Interface swaps in a minibinder against PTS sugar transporter subunit IIA

Target, PTS sugar transporter subunit IIA from Symbiobacterium: MSIQDLISPETVTLDLKARTPEEAMAELGSLLVKSGAVTDLPTYLQAVKAREALGTTAVGFGVAIPHGKSGAVSRAAVAFGRSRGTVQWESLDGEPVRMVFLIAAPDGAHDLHLKALSQLARLLMHEEVRTKLLAAENPVDVVNALR

Starting minibinder: MTEEEADRLVEEIVKEVKREIDEADDPEEVLDLIDRYIDRIEEYDKSNPSLYKKMDQQLVPIEFYMMLVIERKKRRRRRRQ

Predicted complex (target, then binder):
Amino acid sequence: MSIQDLISPETVTLDLKARTPEEAMAELGSLLVKSGAVTDLPTYLQAVKAREALGTTAVGFGVAIPHGKSGAVSRAAVAFGRSRGTVQWESLDGEPVRMVFLIAAPDGAHDLHLKALSQLARLLMHEEVRTKLLAAENPVDVVNALR
Amino acid sequence: MTEEEADRLVEEIVKEVKREIDEADDPEEVLDLIDRYIDRIEEYDKSNPSLYKKMDQQLVPIEFYMMLVIERKKRRRRRRQ
């Protein structure tokens, strides 16, 4: 399983409207509902908020990776959002968040959850990947940058 | 084990992982360290949920530390050119 199997153009927005972490989770979670990956948004968001409360997922370099496992998730999936401005998210390096990856996994699919986090970290450690994501003009560009 | 014992163990593990990241010669070595940390989290999933949870909480901070160290090493290489 690779990250490109979890994200598609329909779960990508280049016009993320959110100004707060909760707003970002809800906006991106709605894309996962539309794709069919999330079947009960309030239940799923409760899991994501509970994880965020344990410590920020704004990993640094303008990126946040909110995540949660829930019975409200039917299949593992990722939504991506890029803000035209910034999201007010307390980050590990003090930089404002521009890009958000929301990671969803079914209850019991723990290996998939950790693998998605690891694969994103491997990609995002490269400045070139982050630059491609910031320069993306359409959702397909985003998917291609993560290959 | 108690919550306090789990906290201390996780602090020790995280400290060691960060030291290994600092000492690593190249990015691939750092990625291997993260994979090993994830393998340890997976071992605890069934056997020790408290340790699992606490190690999972530290995954994002460790990933940030990795990215920071890799960026610093890239800047040093550019200066030498």
């Amino acid at each position: 399983m690779s990250i490109q199997d979890l994200i598609s153009p329909e779960t990508v927005t280049l016009d993320l409207k959110a100004r707060t972490p909760e707003e970002a989770m809800a906006e991106l979670g709605s894309l996962l509902v539309k794709s069919g990956a999330v079947t009960d948004l309030p239940t799923y968001l409760q899991a994501v908020k509970a994880r965020e409360a344990l410590g920020t997922t704004a990993v640094g370099f303008g990126v946040a990776i909110p995540h949660g496992k829930s019975g409200a998730v039917s299949r593992a999936a990722v939504a991506f959002g890029r803000s035209r401005g910034t999201v007010q998210w307390e980050s590990l390096d003090g930089e404002p968040v521009r890009m958000v990856f929301l990671i969803a996994a079914p209850d019991g699919a723990h290996d998939l959850h950790l693998k998605a986090l690891s694969q994103l970290a491997r990609l995002l450690m490269h400045e070139e990947v982050r630059t491609k994501l910031l320069a993306a003009e359409n959702p397909v560009d985003v998917v291609n940058a993560l290959r | 084990m108690t919550e306090e014992e789990a906290d201390r163990l996780v602090e020790e593990i995280v400290k060691e992982v960060k030291r290994e990241i600092d000492e690593a010669d190249d990015p691939e070595e750092v990625l291997d360290l993260i994979d090993r940390y994830i393998d340890r989290i997976e071992e605890y999933d069934k056997s020790n949920p408290s340790l699992y949870k606490k190690m999972d909480q530290q995954l994002v901070p460790i990933e940030f530390y990795m990215m920071l160290v890799i960026e610093r090493k890239k800047r040093r290489r550019r200066r030498r050119q």

All structures and binding outcomes here were computed, and none was measured in an assay.

1. The first variant was Leu59Pro/Glu63Arg/Glu71Phe, in binder helix 3. Leu59 had touched target Leu117, Glu63 target Ala121, and Glu71 target Phe61 and, through a salt bridge, Arg130. This binder was predicted to bind far more weakly than the starting design, which remained the baseline. No reliable bound arrangement emerged. Proline may have disrupted the helix, though its effect was not isolated.

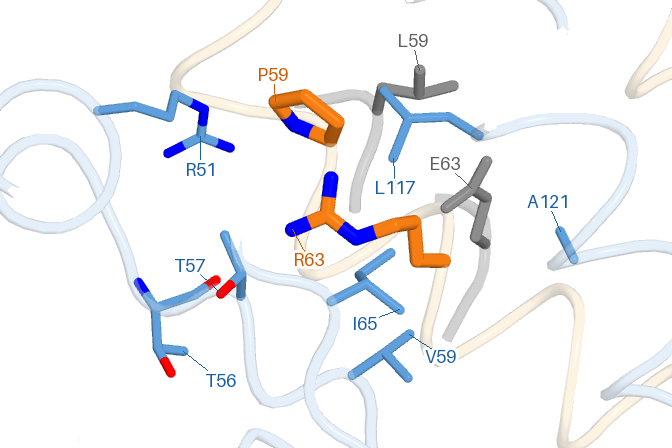
Glu63Arg and Leu59Pro overlaid on the earlier pose near target Leu117 and Ala121, with old side chains gray, new ones orange and target residues blue. These views use one predicted model apiece and draw its polar contacts as dashes; the text counts only contacts that most of the models share.

2. Asp56Phe, replacing a helix 3 residue that only grazed target Arg51 and Leu114, was checked in silico and looked like a wash. The ring lay against target His67, Leu114 and Leu117, while binder Lys53 lost target Leu54. The added hydrophobic contact apparently brought no net benefit, and the swap was dropped.

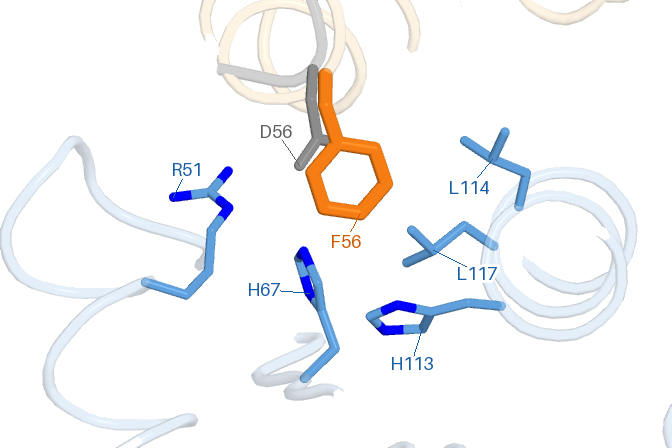
Asp56Phe with target Arg51, His67, Leu114 and Leu117.

3. Phe64Tyr added a hydroxyl to a helix 3 ring resting on target loop residues Val59, Gly60, Phe61, Leu92 and Asp93. This binder roughly matched the baseline in predicted binding and was not kept. Tyrosine retained target Val59, Leu92 and Asp93, and binder Met67 lost target Leu124. The hydroxyl seemed tolerated but unhelpful.

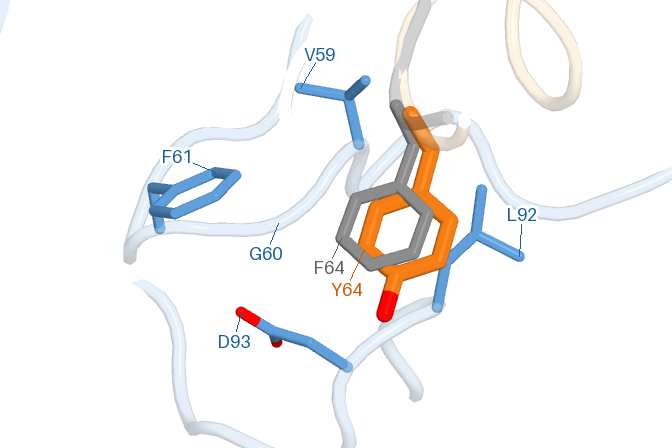
Phe64Tyr beside target Val59, Phe61, Leu92 and Asp93.

4. Leu31Met/Glu42Met/Met67Leu was evaluated next. In helix 2, Leu31 had touched target Arg122 and Met125, and Glu42 sat on target Leu114 near Asp111. In helix 3, Met67 touched target Phe61, Leu124 and Met125. Predicted binding was stronger, making this the new baseline. The new side chains kept those packing partners except Leu124. Binder Pro27 reached target Met125 and binder Asp56 hydrogen-bonded to target His113, although some contacts elsewhere lapsed. Removing the repulsion with target Asp111 plausibly helped, but no swap was tested alone.

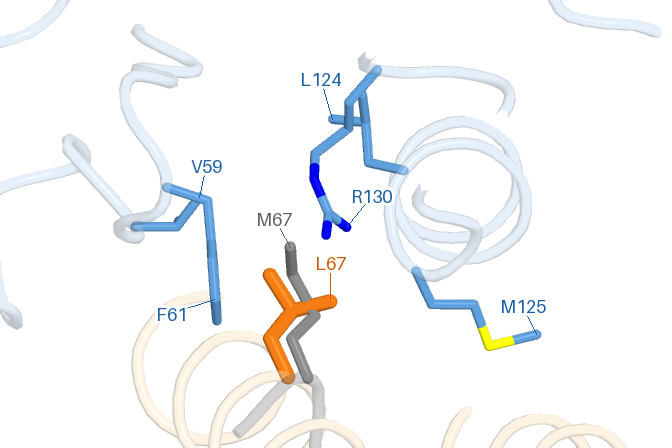
Met67Leu with target Phe61, Leu124 and Met125.

5. Leu68Pro, at a helix 3 position that just brushed target Phe61, looked like a downgrade when checked in silico. Proline made similarly marginal contact, and binder Phe64 lost target Gly60. Because proline lacks the amide hydrogen needed for helical hydrogen bonding, the cost probably came through the backbone.

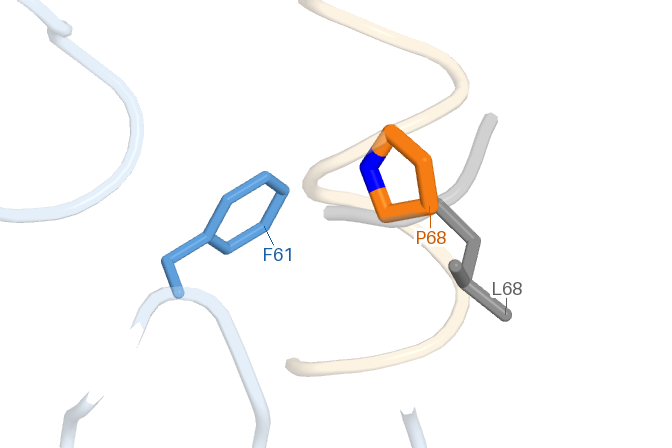
Leu68Pro near target Phe61.

6. Met42Phe/Tyr52Leu/Glu71Leu replaced a contact with target Leu114, a hydrogen bond to target Lys69, and the glutamate engaging target Phe61 and Arg130, respectively. This binder was predicted to underperform the baseline. It shifted position, putting Phe42 against target His110, Asp111 and Leu114, Leu52 against target His110, and Leu71 against target Val59, Leu92 and Asp93. The lost polar links may have helped align the helices, something nonpolar contacts do less specifically.

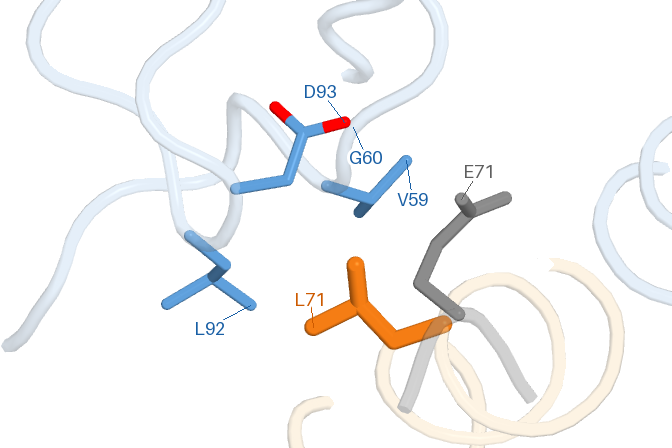
Glu71Leu near target Val59, Leu92 and Asp93, with the old binder overlaid on the new pose.

7. Tyr52Asn/Phe64Met/Lys74Met was evaluated in helix 3. Tyr52 had bonded to target Lys69, Phe64 covered the target loops around Val59 and Leu92, and Lys74 skimmed target Met125 and Glu127. Computed binding was far weaker than the baseline's. In a shifted pose, Asn52 had no stable partner, Met64 met target Gly55, and Met74 met target Phe61 and Met125. Binder Asp56 also lost its bond to target His113. No single swap could be blamed.

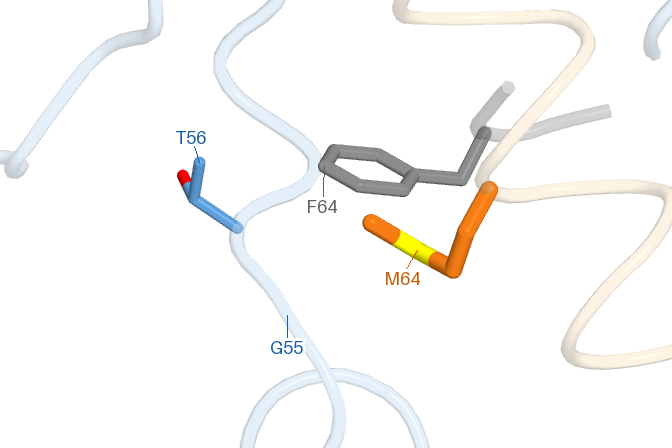
Phe64Met near target Gly55 and Thr56, with the old binder overlaid on the new pose.

8. Phe64Asp alone replaced the ring touching target Val59, Gly60, Leu92 and Asp93. Checked in silico, it looked like a major downgrade. The binder moved, and Asp64 formed a salt bridge with target Arg51. A carboxylate was probably a poor fit for a largely nonpolar patch bordered by the target's acidic Asp93.

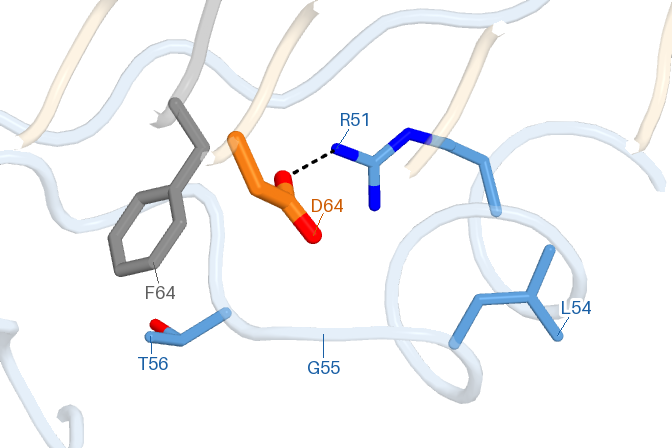
Phe64Asp near target Arg51 and Leu54, with the old binder overlaid on the new pose.

9. The binder with Asp45Lys, reversing the charge of a helix 2 residue that had no persistent target contact in the baseline, fell far behind in predicted binding. It could not be placed reliably on the target. The baseline's contacts did not explain so large a loss.

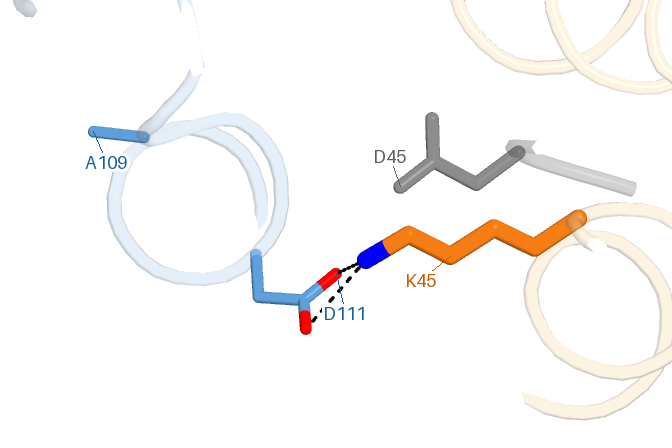
Asp45Lys with target Ala109 and Asp111.

10. Glu63Gln was evaluated where helix 3 touched target Ala121. This binder was predicted to bind about as strongly as the baseline, so glutamate stayed. Glutamine kept the contact and added a hydrogen bond to the backbone of target Leu117. The negative charge therefore seemed dispensable, and the extra bond of little net value.

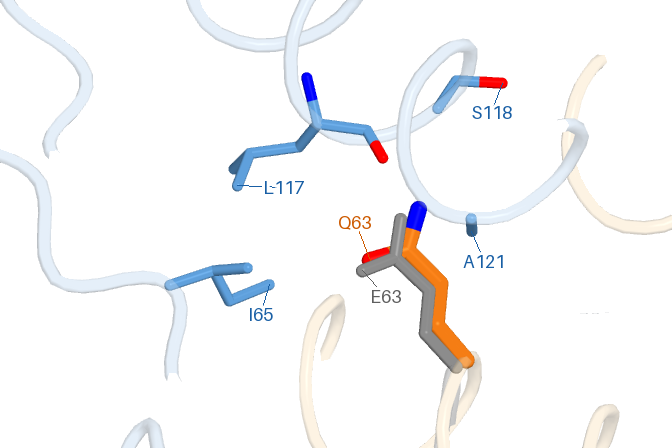
Glu63Gln with target Leu117 and Ala121.

11. Met42Glu/Phe64Leu/Met66Tyr changed residues touching target Leu114, the target loops around Val59 and Leu92, and target Ala121, respectively. In silico, it looked like a severe downgrade. There was no trustworthy pose to inspect. Restoring an acid near target Asp111 or crowding target Ala121 with a ring could have contributed.

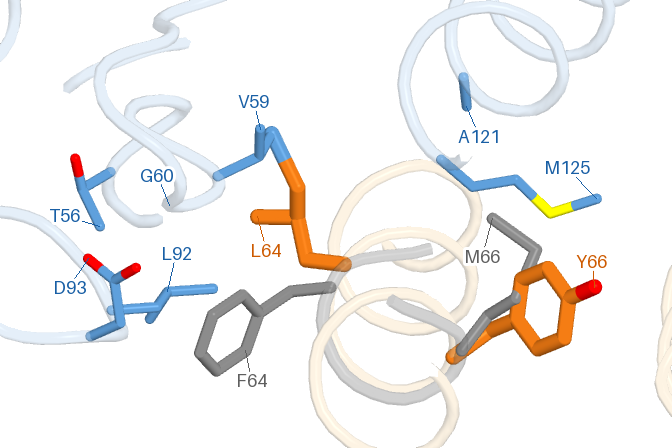
Phe64Leu and Met66Tyr with target Val59, Leu92, Ala121 and Met125.

12. The binder with Val60Asp, at a helix 3 position resting against target Ile65, was predicted to underperform the baseline. Aspartate formed a salt bridge with target Arg51 and a hydrogen bond with target His67, but the pose shifted, separating binder Leu59 from target Leu117 and binder Asp56 from target His113. The new polar pairs apparently did not repay the disrupted fit.

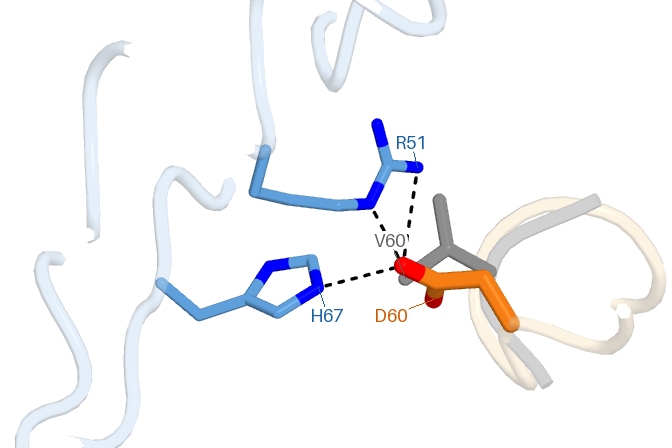
Val60Asp near target Arg51 and His67, with the old binder overlaid on the new pose.

13. Glu71Tyr was evaluated at the glutamate that lay against target Phe61 and paired with target Arg130. Predicted binding was weaker than the baseline's. Tyrosine preserved the Phe61 contact but could not form the salt bridge, which likely accounted for the loss.

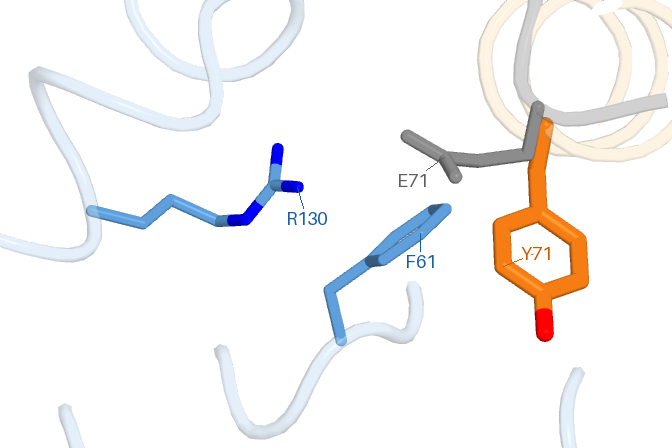
Glu71Tyr with target Phe61 and Arg130.

14. Gln57His/Glu63Asp/Arg78Ala altered helix 3 residues that touched target Leu54, touched target Ala121 and grazed target Glu127, respectively. Checked in silico, it looked like a large downgrade. His57 and Asp63 kept the same partners, while Ala78 had none. These contacts did little to explain the drop, although aspartate's low helix propensity may have played a part.

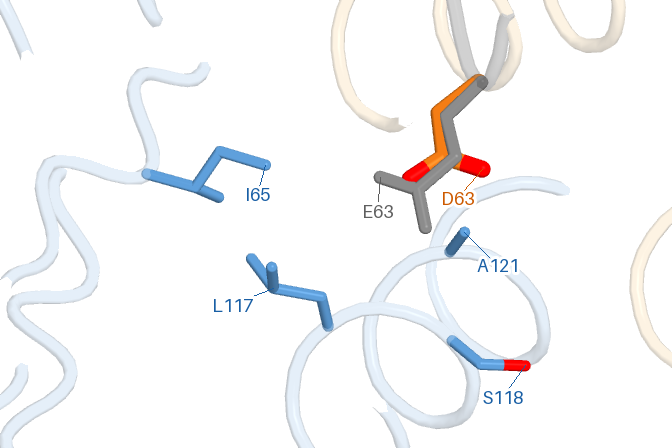
Glu63Asp with target Leu117, Ser118 and Ala121.

15. The binder with Glu71Met, again replacing the partner of target Phe61 and Arg130, trailed the baseline in modelled binding. Methionine, like tyrosine, retained only Phe61. Two differently shaped neutral side chains giving the same result suggested that the charge pairing mattered.

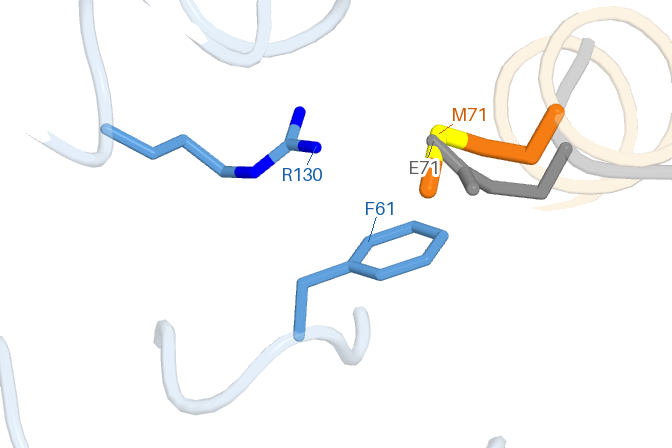
Glu71Met with target Phe61 and Arg130.

16. Val60Ile was evaluated at the valine touching target Ile65. This binder was predicted to bind more strongly and became the baseline. Isoleucine reached target Thr57, Val59 and Leu117, while binder Asp56 settled against target His113 and binder Glu63 against target Leu117. One extra carbon probably filled the space between the target's loop and helix better, keeping the nonpolar character that aspartate had removed.

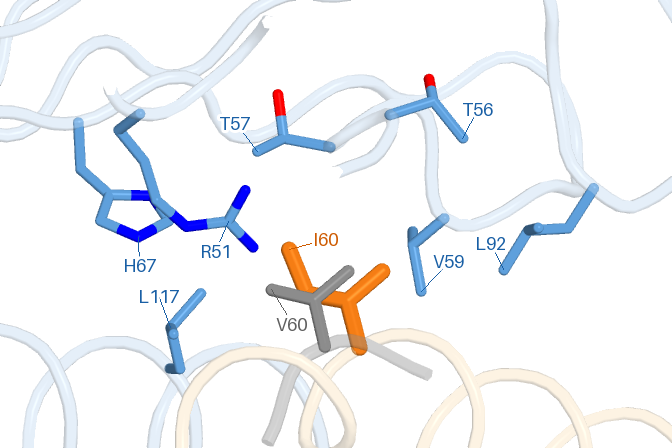
Val60Ile with target Thr57, Val59 and Leu117.

17. Glu28Val/Met42Leu/Lys53Leu came next. In the new baseline, Glu28 on helix 2 formed a salt bridge with target Arg122, Met42 touched target Asp111, and Lys53 brushed target Leu54. In silico, the variant looked like a downgrade. Leu42 contacted target His110, Asp111 and Leu114, but Val28 and Leu53 found no lasting partners. Losing the salt bridge was one plausible cause, though it was not isolated.

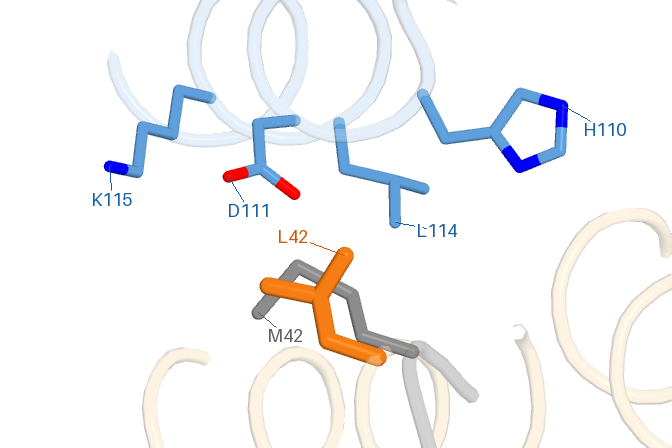
Met42Leu with target His110, Asp111 and Leu114.

18. Asp45Tyr replaced a residue that now touched and hydrogen-bonded to target His110, close to the like charge of target Asp111. This binder was predicted to underperform the baseline by a wide margin. Tyrosine kept both His110 interactions, but binder Ile41 lost target Leu114, and the hydrogen bonds from binder Tyr52 to target Asp111 and binder Asp56 to target His113 disappeared as other contacts formed. Together with the lysine result, this suggested a need for a short or acidic side chain.

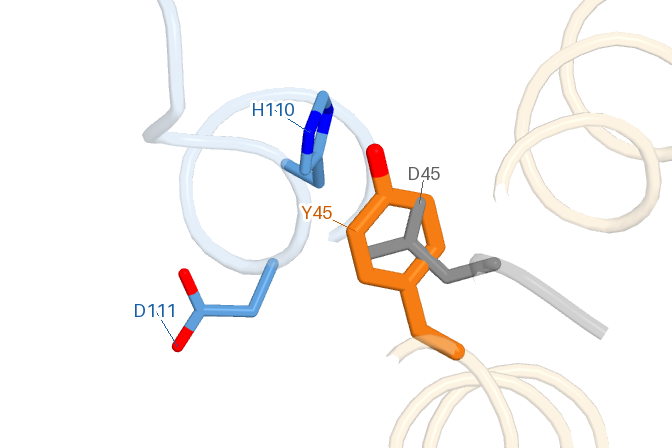
Asp45Tyr with target His110 and Asp111.

19. Phe64Gly was evaluated, removing the ring that lay on target Val59, Phe61, Leu92 and Asp93. Predicted binding was stronger than the baseline's, and the swap was kept. Glycine only skimmed target Val59 and Leu92, while binder Leu67 gained target Val59. Contacts alone hardly explained the gain, especially as glycine usually destabilizes helices. Perhaps it let the helix settle against the loops without tyrosine's bulk or aspartate's charge. Methionine and leucine, tried only in combinations, offered no clean comparison.

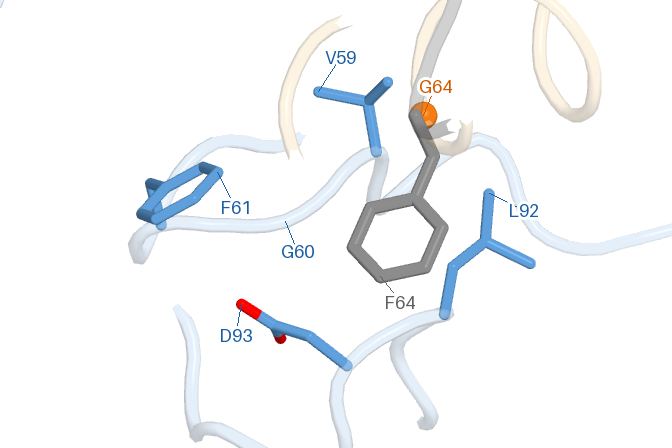
Phe64Gly with target Val59, Phe61, Leu92 and Asp93.

The best design overall carried Leu31Met/Glu42Met/Val60Ile/Phe64Gly/Met67Leu. It had a confidently modelled interface and was predicted to bind far better than the start.

Final sequence: MTEEEADRLVEEIVKEVKREIDEADDPEEVMDLIDRYIDRIMEYDKSNPSLYKKMDQQLIPIEGYMLLVIERKKRRRRRRQ

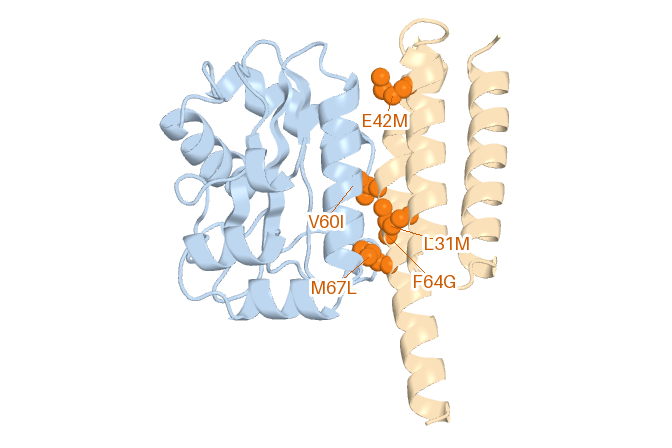
The final complex, with the target pale blue, the binder pale orange and side chains differing from the start as orange spheres.

The predictions favored a nonpolar face spanning binder helices 2 and 3. Binder Ile38, Ile41, Met42 and Leu59 covered target Leu114, while binder Pro27, Met31, Met66, Leu67 and Ile70 gathered around target Ala121 and Met125. Single swaps supported isoleucine at binder position 60, bridging target Val59 and Leu117, and glycine at binder position 64.

Around that face, the favored design paired acids with polar partners: binder Glu28 and Asp35 with target Arg122, binder Asp45 with target His110, and binder Glu71 with target Arg130. Of these, Asp45 and Glu71 had direct support from single swaps. Binder positions 56 and 63 were more forgiving, accepting phenylalanine and glutamine respectively.

The predictions argued against proline in binder helix 3, aspartate at positions 60 or 64, lysine or tyrosine at 45, and neutral replacements for Glu71. Less directly, they also favored keeping binder position 42 uncharged beside target Asp111.